Researcher: The surface in question is a largely helical face of complex III assembly factor LYRM7, covered by a 92-residue minibinder.

The target sequence is: MKMKVLKLFKTLHRTRQSVFQNDHRALEAARQSINEEFKKNKIECSSTKISELLKFGTDVEILLRTSVVQVPEMCAEQEFQRLIRA

The starting binder is: PSQKEIDEMIFEKQREEAEFYRRELKRLRRKLKRRKREGKPTELLEEIIEKSEIMLKRAEYYLKEFPDAPMIILPVKLRLLAIRYQIRKAPN

Structure prediction before any mutation:
């Protein structure tokens, strides 16, 4: 149970950095929110509440990893410039 | 203030944010209609709207069905941040 919580914590931070890259405000807001929630759960002994954290945290991690639009800021413009130059 | 009072303030803020993003998605749907009429590319805006709707529907569900459960605070927060992040990428 505790190893699964640590693994989710690390995975959420990795996903946060991948998803919100180039947006320092979103990166910091997500970092603080993840840290605050897992800090509250460090003293949590209830297996039911730990299971809820794992369930809801995993669900949102999957959604962030799979469903946030990933458009590099320069990708579309750079591709257009290449096409008109060729 | 107690943790319960802090959590209640957070839930109220999250409900307000969800209502704001619901209005923003309506605005983006109107923009999508305009871009279609003007013959402009729509694929990115369609994807932003679709994915943001999925995230917002889930956040709205949690806020309605679990309105005083602290375990929803992080999941809702991250969904709202993702919505903010991707609607900022919407084309004009």

What does that surface offer?

Modeller: A hydrophobic stretch that includes target F20, I34, F56, V60 and L63, with charged residues around it and a loop carrying V68 and V69. The binder covers it mainly with helices 2 and 3. These structures are computed, so every effect on binding is a prediction rather than a measurement. Each mutant is compared with the template, the best design so far.

Researcher: Binder Q86, in helix 3, rests against target V69 and hydrogen-bonds to its backbone. Does the Q86L mutant retain less affinity than the template?

Modeller: Yes, it is predicted to retain far less. No reliable bound arrangement emerges. Leucine's side chain cannot make that hydrogen bond, which is the likely cost.

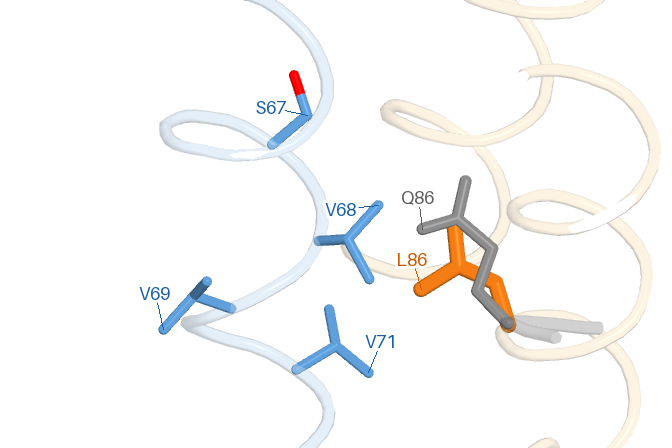
Q86L beside target S67, V68 and V69, with the old side chain gray, the new one orange and target residues blue. The close-ups each come from a single predicted structure, whose polar contacts are dashed; the text goes by what most predictions agree on, which may be fewer bonds.

Researcher: Next door, binder Y85 touches target F20, D23 and V68. Does Y85H hurt binding?

Modeller: No, it is predicted to help, and this mutant becomes the template. Histidine gives up V68, keeps F20 and D23, and adds a hydrogen bond to D23. Binder K89 also gains one to the target's V69 backbone. The smaller ring probably positions a donor better for the aspartate.

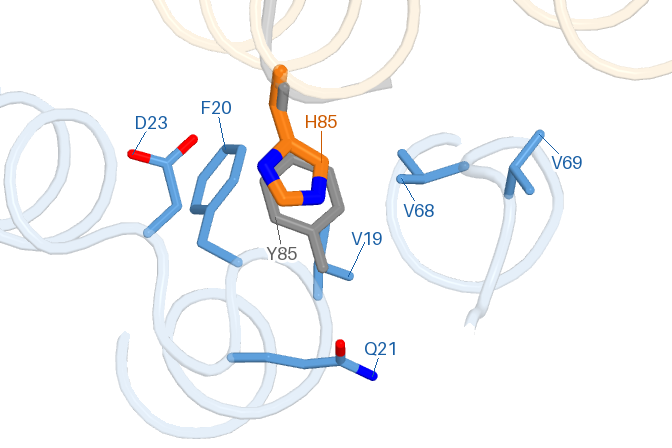
Y85H with target F20, D23, V68 and V69.

Researcher: Binder L74, in helix 3, lies against target S33, I34 and E37. After L74F, is binding more or less avid?

Modeller: Far less avid, the predictions suggest, with no dependable placement of the binder. The rigid phenyl ring may be too bulky for the space leucine fills.

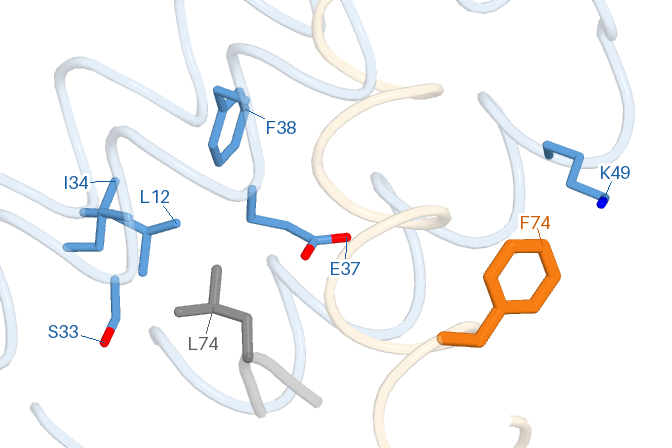
L74F overlaid on the template's pose, near target S33, I34, E37 and F38.

Researcher: Binder A82, also in helix 3, contacts target F20. Does the A82T mutant retain less affinity?

Modeller: Yes, its computed affinity is lower. Threonine meets target L64 instead of F20, and binder L78 loses L64, although binder Q3 picks up target K40. A branched, partly polar side chain probably crowds this hydrophobic spot.

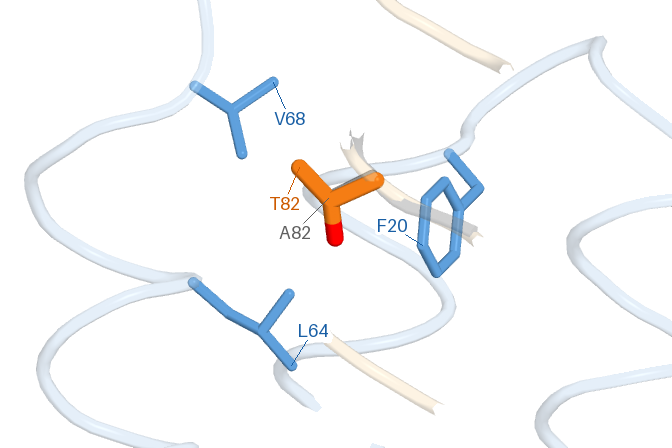
A82T among target F20, L64 and V68.

Researcher: Its binder neighbour L81 sits against target F20, A29 and A30. Does L81I hurt binding?

Modeller: No, modelled binding improves, and the replacement joins the template. Isoleucine keeps those contacts and adds target A26. Branching nearer the backbone seems to suit this alanine-lined patch.

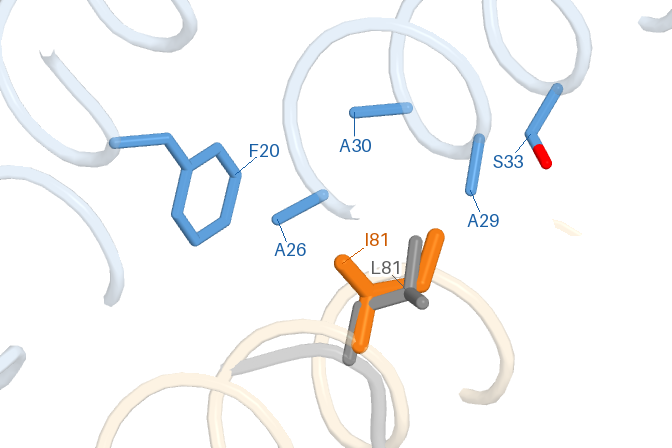
L81I against target F20, A26, A29 and A30.

Researcher: Binder Q86 still touches target V69 and bonds to its backbone. After Q86N, does the binder hold more or less avidly?

Modeller: Apparently neither; predicted binding is about the same, so Q86 stays. Asparagine touches V69 and hydrogen-bonds to the target backbone at S67 and V69. Binder H85 gains target V68 and a backbone bond to V69, while binder M55 loses V68. Given the leucine result, the amide seems to matter more than length.

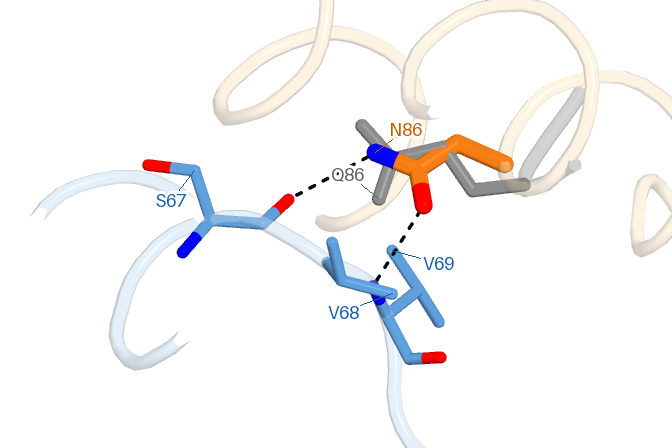
Q86N beside target S67, V68 and V69.

Researcher: Binder A69 sits in a loop, without lasting target contact. Does the A69N mutant retain less affinity?

Modeller: No, it is expected to retain about the same, and is not carried forward. Asparagine only grazes target K49, E52 and F56, while binder M71 gains target L53 and binder I72 gains F56. The position is probably too peripheral to contribute much.

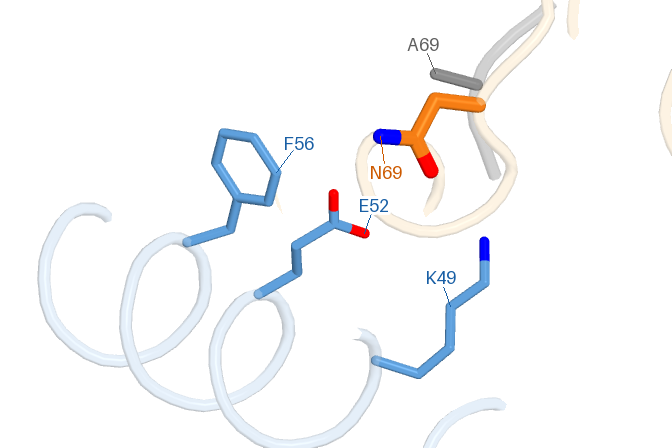
A69N near target K49, E52 and F56.

Researcher: Binder H85 contacts target F20 and D23, hydrogen-bonding to the latter. Does H85S hurt binding?

Modeller: Yes, it hurts predicted binding. Serine keeps F20 and the hydrogen bond but no longer nestles against D23, and binder R84 loses target R25. Histidine may beat both serine and tyrosine because it supplies a ring and that bond together.

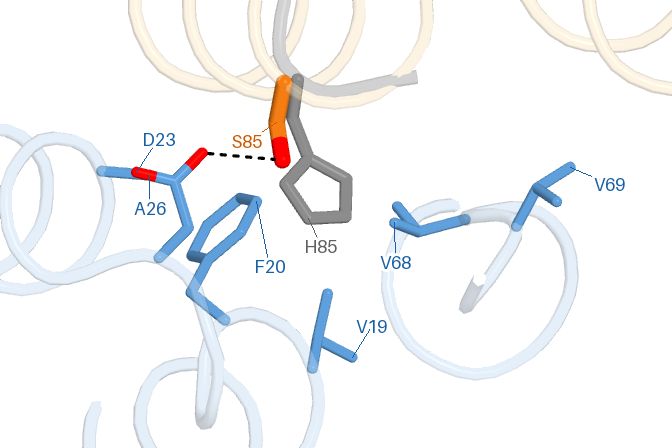
H85S with target F20, D23 and A26.

Researcher: In helix 2, binder K51 lies along target S67 and V69. After K51I, is binding more or less avid?

Modeller: Much less avid in the prediction, which yields no convincing complex. Stiff, branched isoleucine may fit this partly polar edge less well than flexible lysine, but the contacts alone don't explain so large a drop.

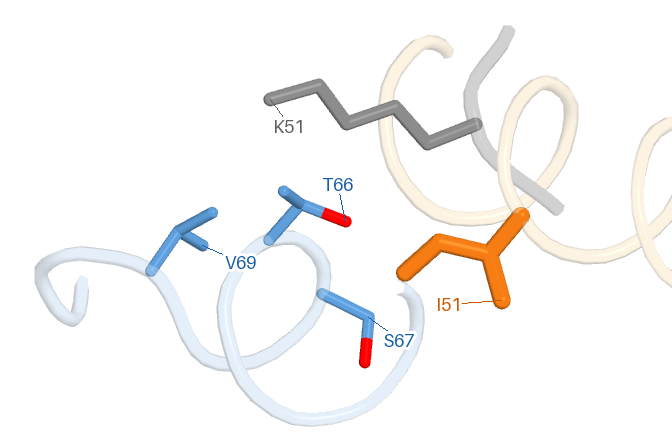
K51I beside target T66, S67 and V69.

Researcher: Binder L78, in helix 3, meets target A30, I34 and V60. Does the L78I mutant retain less affinity?

Modeller: No, computed affinity is about level, and leucine stays. Isoleucine trades I34 for target L64, binder P75 gains target V60, and binder M55 loses target V68. These hydrophobic exchanges plausibly cancel out.

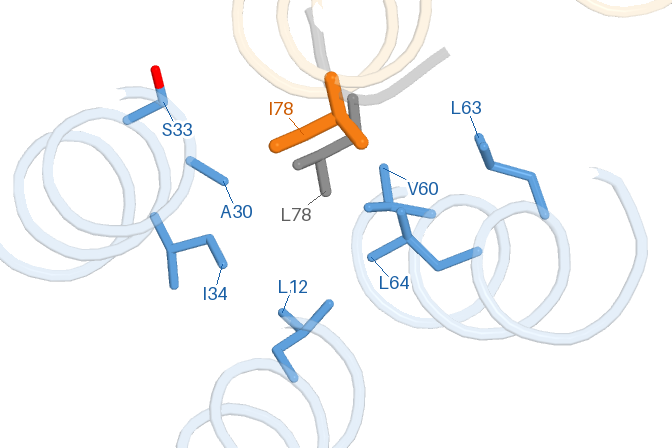
L78I among target A30, I34, V60 and L64.

Researcher: Binder R79, in helix 3, forms a salt bridge with target D59 in the starting design, but in the template touches only L63. Does R79I hurt binding?

Modeller: No, it is predicted to help, giving a new template. Isoleucine covers target V60 and L63. Binder R58, F66 and L74 gain target L63, F56 and F38 respectively, though binder D7 loses its salt bridge to target K40 and binder I48 leaves target V69. A compact hydrophobe probably suits this greasy patch better than an arginine lacking its partner.

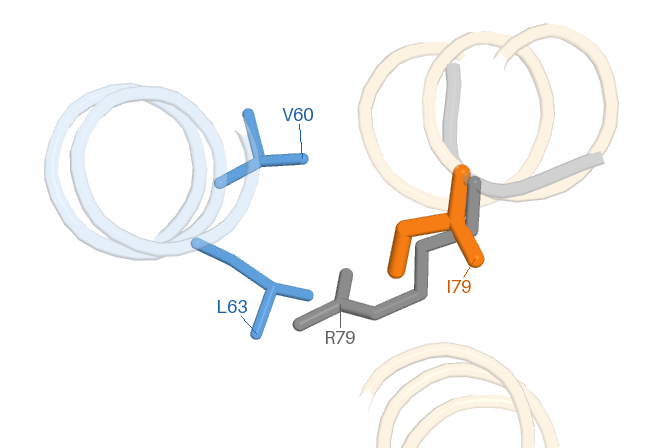
R79I against target V60 and L63.

Researcher: Binder M55, in helix 2, rests on target L63, S67 and V68. After M55Q, does the binder hold more or less avidly?

Modeller: Far less avidly, by prediction, and its position becomes uncertain. Glutamine is similar in length, so the likely trouble is burying a polar amide against hydrophobic residues.

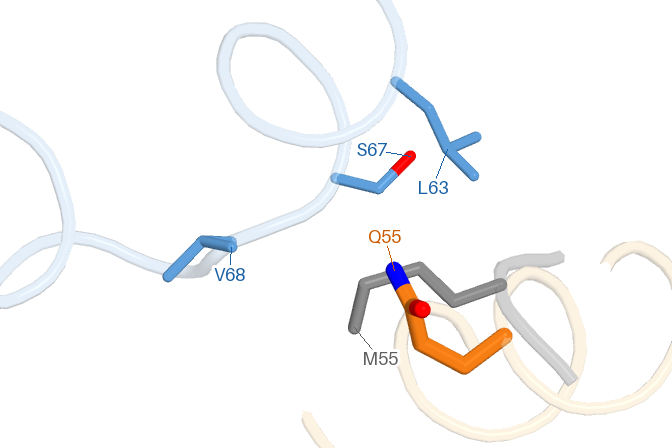
M55Q overlaid on the template's pose, near target L63, S67 and V68.

Researcher: Take that same methionine, with the same contacts. Does the M55L mutant retain less affinity?

Modeller: No, modelled affinity is about equal, and methionine stays. Leucine keeps target L63 and S67 but not V68, and binder L74 loses target F38. Hydrophobic character appears more important here than exact shape.

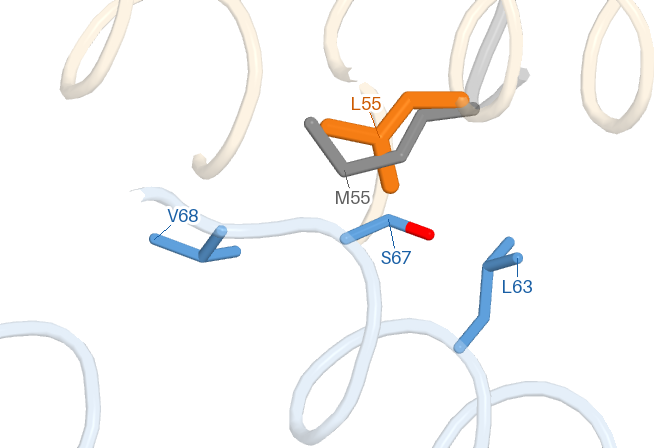
M55L with target L63, S67 and V68.

Researcher: Binder K89, late in helix 3, hydrogen-bonds to the backbone of target V69. Does K89M hurt binding?

Modeller: No, predicted binding is essentially unchanged, so lysine remains. Methionine leans on V69, perhaps making up for the lost bond with nonpolar contact.

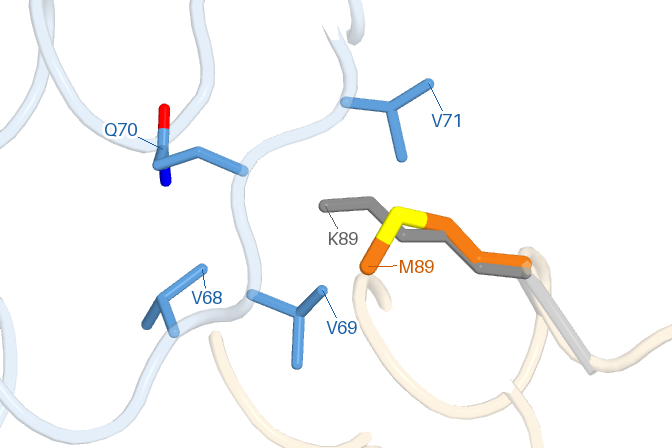
K89M beside target V68, V69, Q70 and V71.

Researcher: Early in helix 3, binder M71 touches target E52, L53 and F56. After M71S, is binding more or less avid?

Modeller: Apparently neither; computed binding looks unchanged, and the template keeps methionine. Serine loses L53 but still touches E52 and F56, and hydrogen-bonds to E52. That bond may offset the smaller contact surface.

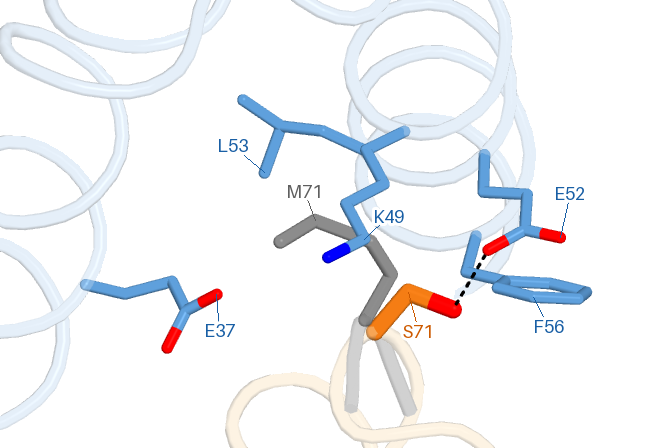
M71S near target E52, L53 and F56.

Researcher: Binder K77, in helix 3, only brushes target S33 and E36. Does the K77V mutant retain less affinity?

Modeller: Yes, far less is predicted, with no trustworthy bound structure. Such light contacts don't explain it. Valine's poor fit to helices, or the loss of positive charge near E36, might contribute.

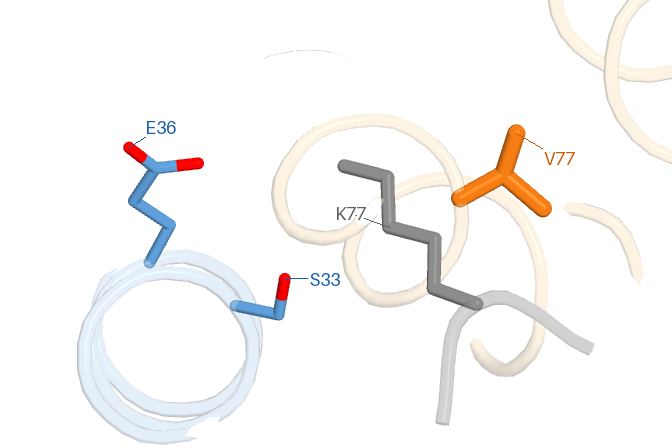
K77V overlaid on the template's pose, near target S33 and E36.

Researcher: Which design comes out best overall?

Modeller: The one carrying Y85H, L81I and R79I. It is predicted to bind far better than the start, with a confidently modelled interface.

Its sequence is: PSQKEIDEMIFEKQREEAEFYRRELKRLRRKLKRRKREGKPTELLEEIIEKSEIMLKRAEYYLKEFPDAPMIILPVKLILIAIRHQIRKAPN

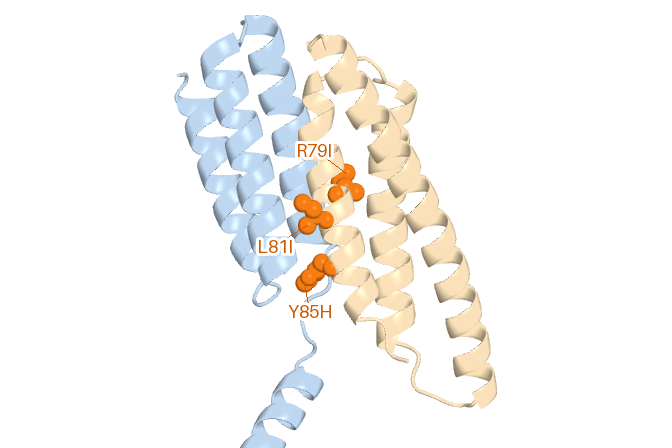
The final complex, with the target pale blue, the binder pale orange and the side chains from Y85H, L81I and R79I as orange spheres.

Researcher: So what does this target want from a binder?

Modeller: The predictions favor a largely aliphatic face on helix 3. Binder L74 and L78 sit around target I34, with isoleucine also tolerated at 78. Binder I79 covers target V60 and L63, while binder I81 and a small A82 meet target F20. Helix 2 adds methionine or leucine at 55, and binder Y62, F66, M71, I72 and P75 gather around target F56.

Around that core, they favor well-placed polar groups: histidine at binder position 85 for target D23, and glutamine or asparagine at 86 for the target backbone near V69. Binder R58 and Y62 bond to target D59, though no replacement tests them. Binder positions 69, 71 and 89 each tolerate the alternative tried.

On the binder, the predictions argue against phenylalanine at 74, threonine at 82, a polar amide at 55, serine at 85 and leucine at 86. They also disfavor trading K51 or K77 for a branched hydrophobe, however modest those lysines' contacts look.